Engineer: The target is a BFN domain-containing protein from unclassified Deltaproteobacteria.

Target sequence: MNTLIQLEIGVLLIDTATQQPVVMLKDLNEERALPIVIGLSEAGAIASEMERLQFPRPMTHDLLKNLLDTFQATLEKIVVCDLRENTFYAQLHITKDGEELLVDARPSDAIALALRAGAAIYACESVIDKAAVSTSKLQVEEPPEPEELHVPEASDDAELIKEFLEGLREGDFGKYKM

Starting minibinder: RHYRVKVHVRNPDDDEFDIDLYAFFPDNDKDDDEAEEYLRSVVAQILKYYLGVDPDSEIRIRVIRR

This is the structural model for those sequences.
């Protein structure tokens, strides 16, 4: 059994052109972060809970939480437990009637459910050692950024984020037909 | 809190491309300066480690606050 390292969400990144999301799970000291490429719908489930958005109907991961509650099962934690052939694997650690149940899950779904259930997020140290990147401030990359002409397009940026989140609320992954 | 991150990459063979990201942080995690610093570090590492950007490339990262 590998040592478990507790993680939390550091940041969710979404490429605006490809709409490819990456969730960065950071250790509690912010020395390392585990990047996990995820699907757009799962990114929306994570983002909506981070923003505490309320929807008129339960979304998929809300429904999963409701099912756990209905069956009187408790999500104790989730663990990103393996990386095989560039695919991350996670386990839901659930207790029901005093028994521990392990359920295989994609990390994206496990994270989305953990946020809703208030469950801690872990990864095996072996996964961290294989796939995490250093985010320590001792890593001095010299990023000379030009302080040129930042045109604040806050209205455009806010609108794009709003449209992305609106699409998730309506159950449409693209806000319009592609 | 949300940030826009604009990344410009010029490879050593003069190929250039841009990446435009939205970044979502948990509430009350970082102030604007801390978030920008974290984003610069994270984006640089993703470019190098996961997107295979040549380490000799010129990289410019702009973080647009709110």
């Amino acid at each position: 059994m590998n040592t478990l390292i507790q993680l939390e969400i550091g940041v969710l990144l979404i490429d605006t052109a490809t709409q490819q999301p990456v969730v960065m799970l950071k250790d509690l000291n912010e020395e390392r972060a585990l990047p996990i490429v995820i699907g757009l719908s799962e990114a929306g489930a994570i983002a909506s809970e981070m923003e505490r958005l309320q929807f008129p109907r339960p979304m998929t991961h809300d429904l999963l939480k409701n099912l756990l509650d209905t069956f009187q099962a408790t999500l104790e934690k989730i663990v990103v437990c393996d990386l095989r052939e560039n695919t991350f694997y996670a386990q839901l650690h659930i207790t029901k009637d005093g028994e521990e149940l392990l359920v295989d899950a994609r990390p994206s779904d496990a994270i989305a459910l953990a946020l809703r259930a208030g469950a801690a997020i872990y990864a095996c140290e072996s996964v961290i050692d294989k796939a995490a990147v250093s985010t320590s401030k001792l890593q001095v990359e010299e990023p000379p950024e030009p302080e040129e002409l930042h045109v604040p397009e806050a209205s455009d940026d806010a609108e794009l984020i709003k449209e992305f989140l609106e699409g998730l609320r309506e159950g449409d992954f693209g806000k319009y037909k592609m | 809190r949300h940030y826009r991150v604009k990344v410009h990459v010029r490879n050593p063979d003069d190929d250039e491309f841009d990446i435009d990201l939205y970044a979502f942080f948990p509430d009350n995690d970082k102030d604007d300066d801390e978030a920008e610093e974290y984003l610069r570090s994270v984006v640089a590492q993703i470019l190098k480690y996961y997107l295979g950007v040549d380490p000799d490339s010129e990289i410019r990262i702009r973080v647009i606050r709110r």

Analyst: All the structures and binding effects we discuss are computed, not measured.

Engineer: The first candidate is L21→D + E37→K + Y49→G. Binder L21 rests against target D15 and Y49 against target V133, while E37 has no steady partner. How would you characterise the outcome?

Analyst: Predicted binding is severely impaired, and no reliable bound arrangement emerges. Aspartate may repel target D15, and glycine removes a side chain and may loosen the binder's helix, but the blame can't be divided.

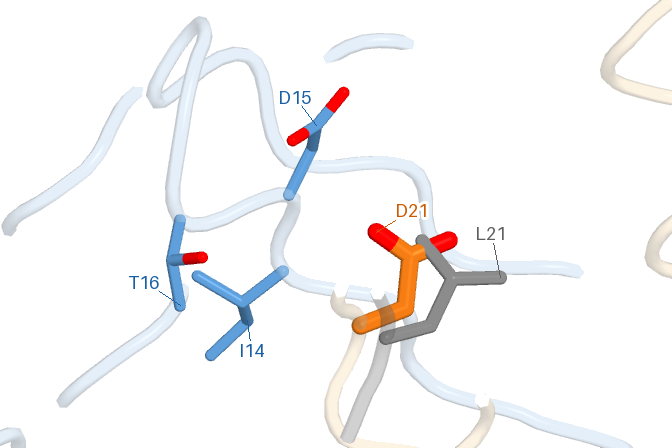
L21→D beside target I14, D15 and T16, with the old side chain gray, the new one orange and target residues blue. Here and below, any dashes link polar atoms that lie close in one sampled model; the description keeps to bonds found in a majority of the models.

Engineer: Binder R60, on the third strand, grazes target P144 and P146. Would ordering R60→W give me a better binder?

Analyst: No, an equivalent one is predicted. Tryptophan lies against target P143, E145, P146 and L149, but this loop may be too mobile to reward extra contact.

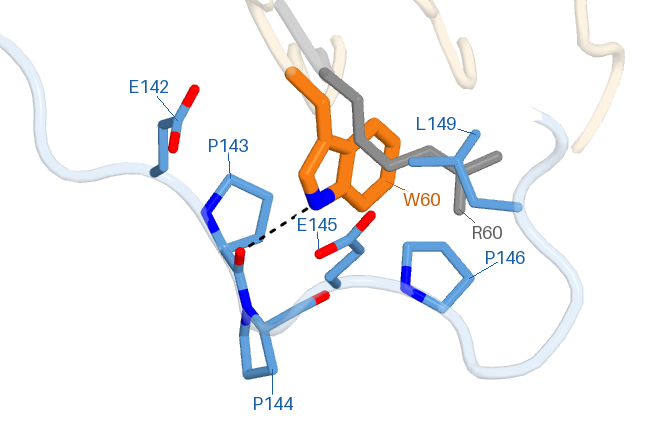
R60→W with target E142 through P146 and L149.

Engineer: On the first strand, binder H2 hydrogen-bonds to target E51 and touches target I161. Does H2→R strengthen binding?

Analyst: No, modelled binding stays about the same. Arginine forms a salt bridge with E51 but leaves I161, plausibly an even trade.

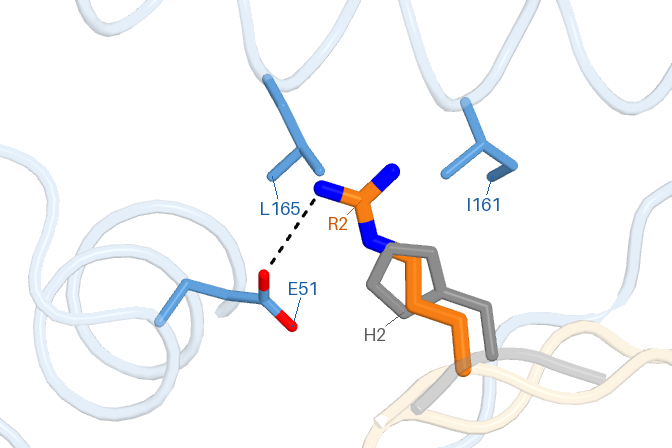
H2→R with target E51, I161 and L165.

Engineer: Binder strand residues K6, A23 and I64 only brush the target, at E153, V11 through L13, and D157 respectively. Verdict on K6→L + A23→F + I64→M?

Analyst: Strongly detrimental in the prediction, with no convincing placement of the binder. Phenylalanine may crowd the target's strand, though its effect isn't isolated.

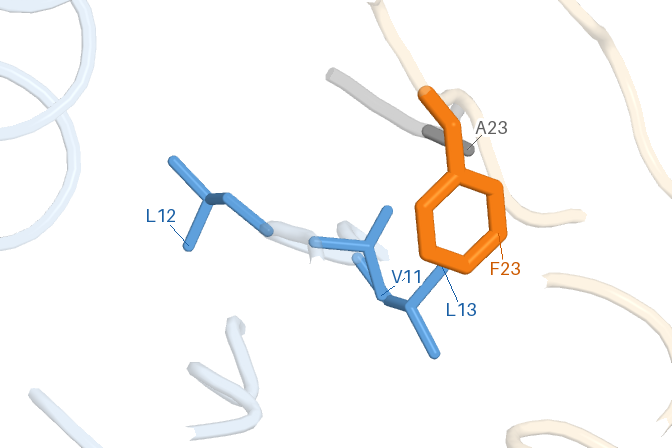
A23→F laid onto the reference pose, beside target V11, L12 and L13.

Engineer: Binder F24 pairs its backbone with target L12 and contacts target L12, I14 and I161. H2 still meets target E51 and I161, and Y49 target V133. Hypothetically, would H2→R + F24→I + Y49→R make binding worse or better?

Analyst: Better, as computed, so this becomes the reference. The binder shifts, and I24 keeps the backbone pairing while touching target L12, M50 and E51. R2 bridges to target E51, and R49 keeps target V133 while hydrogen-bonding to the backbone of target K130 and A132. Binder D27 also gains a backbone bond to target M50. Since H2→R alone is neutral, the gain probably needs one or both of the other substitutions.

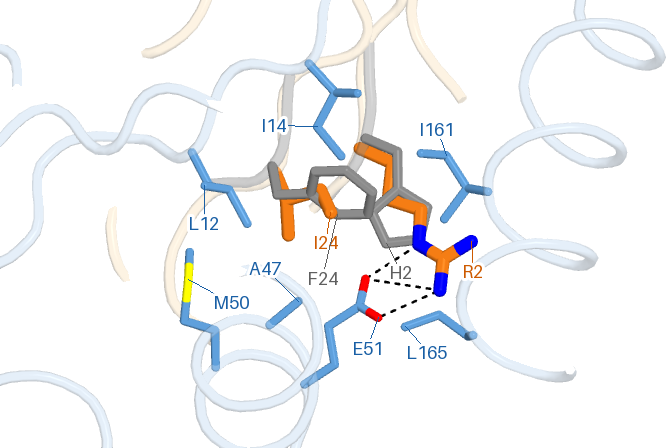
F24→I + H2→R with target residues including L12, M50, E51 and I161.

Engineer: Binder D29 forms a salt bridge with target K26, Y38 covers target G10, V11 and K26, and E58 sits near target E141. Characterise D29→E + Y38→L + E58→D.

Analyst: Impaired binding is predicted. Neither new acid holds a partner, and L38 contacts target M24 and T135 instead. Losing the bridge, the aromatic cover or the backbone bond to target M50 could each contribute.

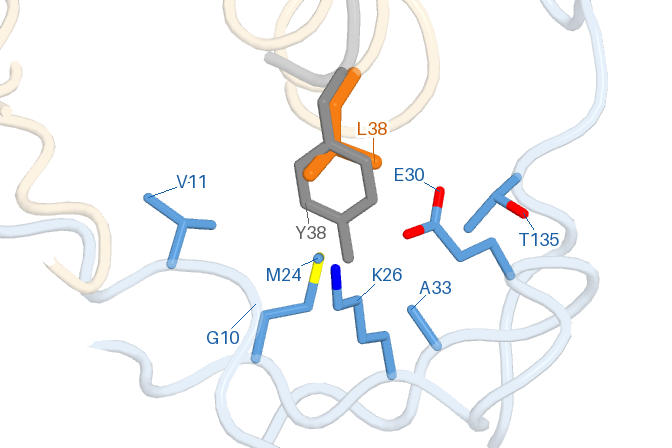
Y38→L with target residues including G10, V11, M24, K26 and T135.

Engineer: Binder Y50, on the helix, touches target P35 and V133 and hydrogen-bonds to the backbone of target A131. Would ordering Y50→I get me a better binder?

Analyst: No, the expected binding is equivalent. Isoleucine keeps only P35. The binder shifts and its Q45 bonds to the backbone of target S134, which may help compensate.

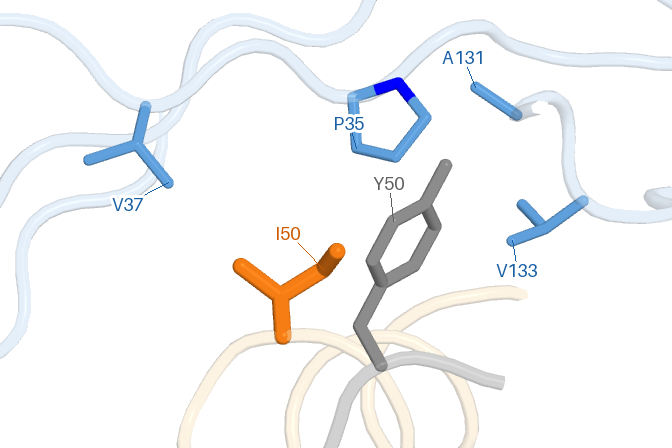
Y50→I with target P35, V37, A131 and V133.

Engineer: Binder F25, on the second strand, leans on target V11. Does F25→L strengthen binding?

Analyst: No, predicted binding hardly changes. Despite a shift in pose, leucine still reaches V11, suggesting that this contact doesn't require a ring.

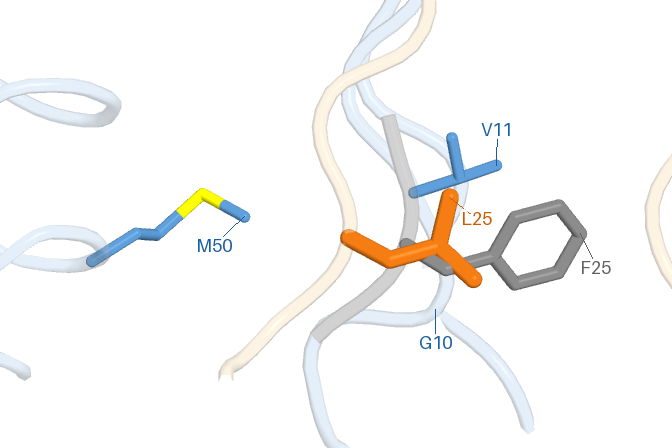
F25→L with target G10, V11 and M50.

Engineer: Binder L39, in the helix, only skims target V11 and L13. Verdict on L39→E?

Analyst: Highly detrimental by prediction, leaving no trustworthy pose. A charge is probably costly beside those nonpolar residues, or it may disturb the binder's own core.

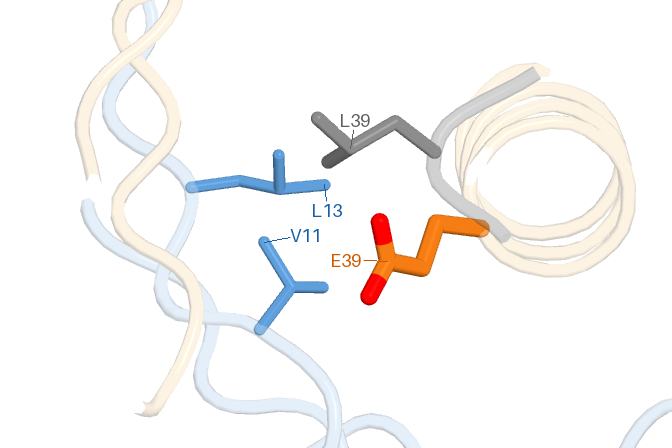
L39→E with target V11 and L13.

Engineer: At that same lightly touching position, would the uncharged L39→Q be worse or better?

Analyst: Far worse, as modelled. Glutamine finds no steady partner, and the shifted binder loses contacts with target I9, M50 and K26. Both polar replacements fare badly, so leucine's hydrophobicity probably matters more than its sparse contacts suggest.

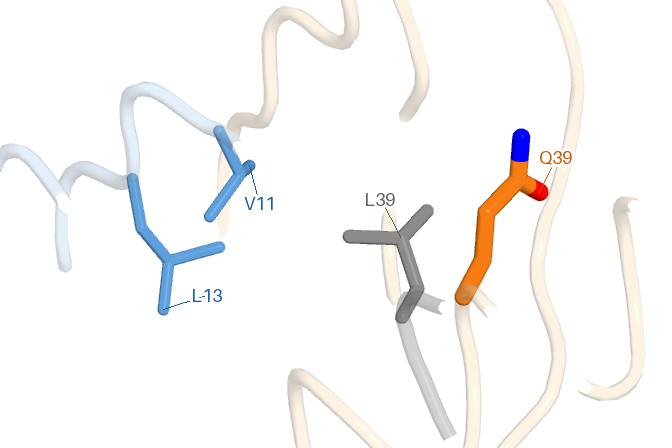
L39→Q with target V11 and L13.

Engineer: Further along the helix, binder I46 sits against target M24. How would you characterise I46→Y?

Analyst: Improved binding is predicted, and this candidate becomes the reference. Tyrosine spans target V22, M24 and P35, while binder V42 picks up target T135. The larger ring seems to cover this hydrophobic patch more fully.

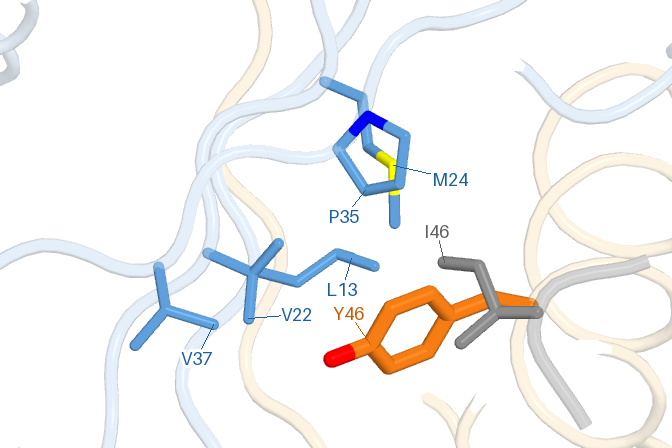
I46→Y with target L13, V22, M24, P35 and V37.

Engineer: Binder V42 now touches target M24 and T135. Would ordering V42→M improve on what I have?

Analyst: No, it is expected to bind worse. Methionine also reaches target L13, but binder D27 loses its bond to target M50, and binder K30 its bridge to target E30. The longer side chain may disturb the fit nearby.

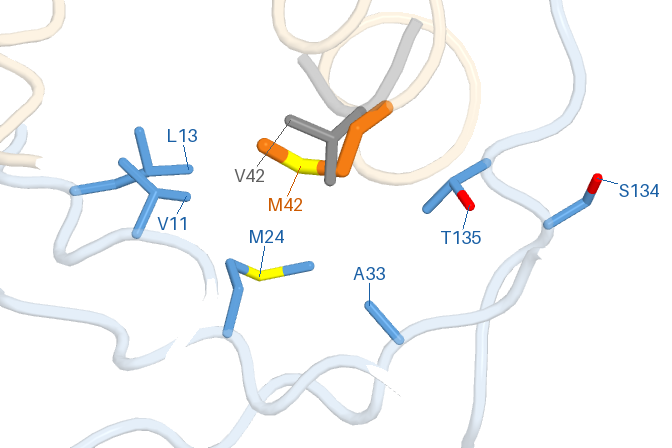
V42→M with target residues including L13, M24 and T135.

Engineer: Binder Y22 and D27 make backbone bonds to target I14 and M50 respectively, while L51 has no lasting contact. Does Y22→I + D27→P + L51→K strengthen binding?

Analyst: No, computed binding is about the same. I22 keeps its bond and adds target T16 and L160, P27 touches target M50 without the bond, and K51 bridges to target D15. Binder Y46 loses target M24 and P35, so gains and losses may cancel.

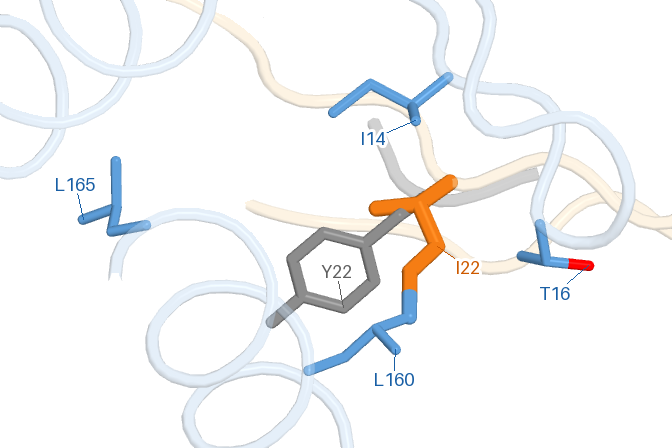
Y22→I with target I14, T16, L160 and L165.

Engineer: Binder R2 bridges to target E51, P26 touches target I9 and M50, and Y50 meets target P35, V133 and A131. Verdict on R2→L + P26→N + Y50→F?

Analyst: Detrimental, the model predicts. In a shifted pose, L2 touches target I161, N26 only grazes target M50, and F50 contacts target V22, P35 and V37. Since Y50→I tolerates losing the bond to target A131, I suspect the lost salt bridge or proline, though neither is isolated.

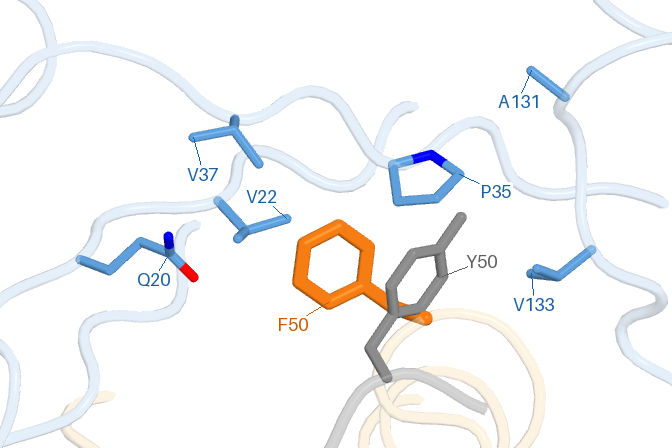
Y50→F with target residues including V22, P35, V37 and A131.

Engineer: Binder L21 contacts target D15, F25 contacts target V11, and R62 brushes target L149. Would L21→V + F25→D + R62→L make binding worse or better?

Analyst: Much worse in the prediction. The binder moves, with V21 against target L13 and L62 against target L149, while D25 scarcely reaches target G10 and V11. Putting a charge where leucine is tolerated is a plausible cause, but the other substitutions may contribute.

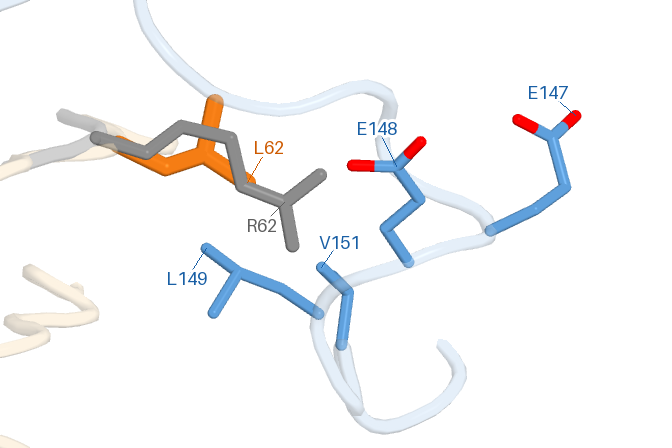
R62→L with target E147, E148, L149 and V151.

Engineer: Binder I19, on the second strand, makes only glancing contact with target D15. Characterise I19→V.

Analyst: Predicted binding is unchanged. Valine touches D15 just as lightly, so the missing carbon probably does little at the interface.

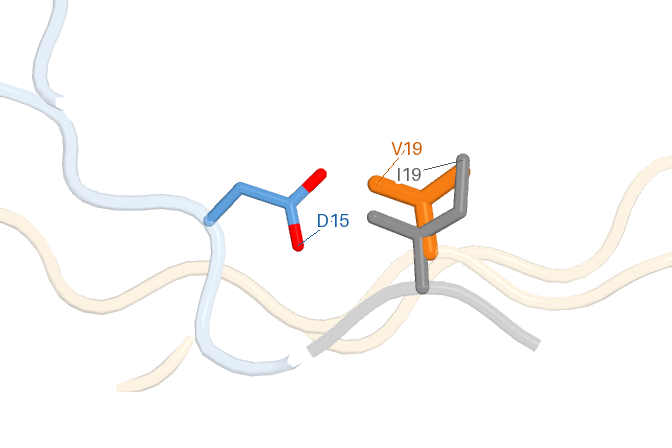
I19→V with target D15.

Engineer: Binder Y22 pairs its backbone with target I14. Would ordering Y22→I alone give me a better binder?

Analyst: No, a comparable one, as modelled. Isoleucine retains the pairing and touches target T16, I161 and L165. The backbone bond may matter more than the choice between these side chains.

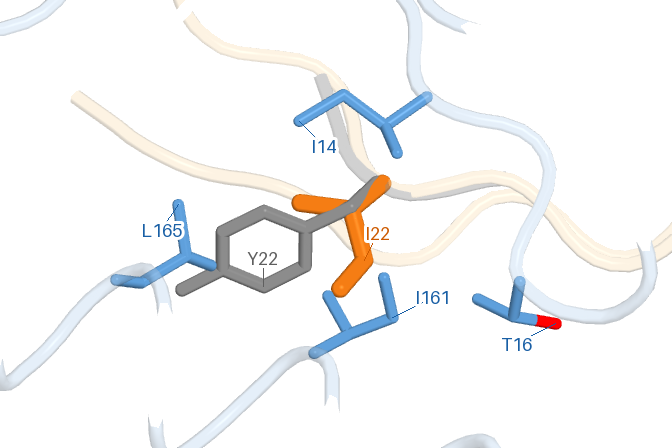
Y22→I with target I14, T16, I161 and L165.

Engineer: Which design comes out best overall?

Analyst: The one carrying H2→R + F24→I + I46→Y + Y49→R. It is predicted to bind far better than the start, with a confidently modelled interface.

Final sequence: RRYRVKVHVRNPDDDEFDIDLYAIFPDNDKDDDEAEEYLRSVVAQYLKRYLGVDPDSEIRIRVIRR

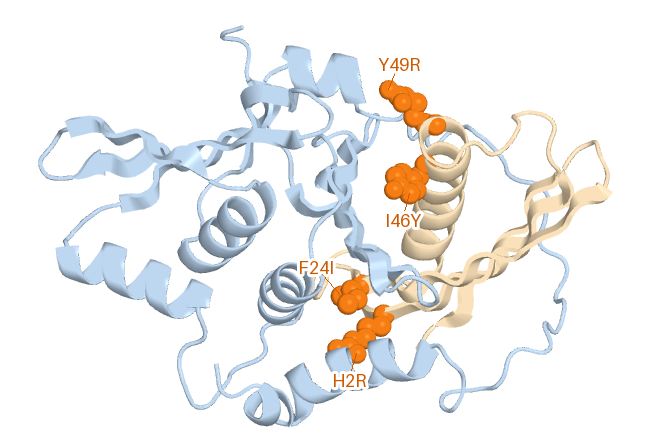
The final complex, with the target pale blue, the binder pale orange and side chains that differ from the start as orange spheres.

Engineer: What does this target want from a binder?

Analyst: The predictions favor a strand whose positions 20, 22 and 24 pair with the backbone of target T16, I14 and L12, with a hydrophobic residue at 25 against target V11. On the binder's helix, they favor tyrosine at 46 over target V22, M24 and P35, compact valine at 42, and leucine at 39.

Isoleucine at binder position 24, arginine at 49 reaching the backbone of target K130, and arginine at 2 facing target E51 are supported as a group. Keeping binder P26 and Y38 looks prudent, though that evidence also comes from combined substitutions. Binder positions 19, 22, 50 and 60 tolerate some change.

The predictions argue against polar residues at 39 and methionine at 42, and less certainly against acids at 21 or 25, bulk at 23 and glycine at 49. Extra contact alone, such as tryptophan on the target's loop around P146, need not improve predicted binding.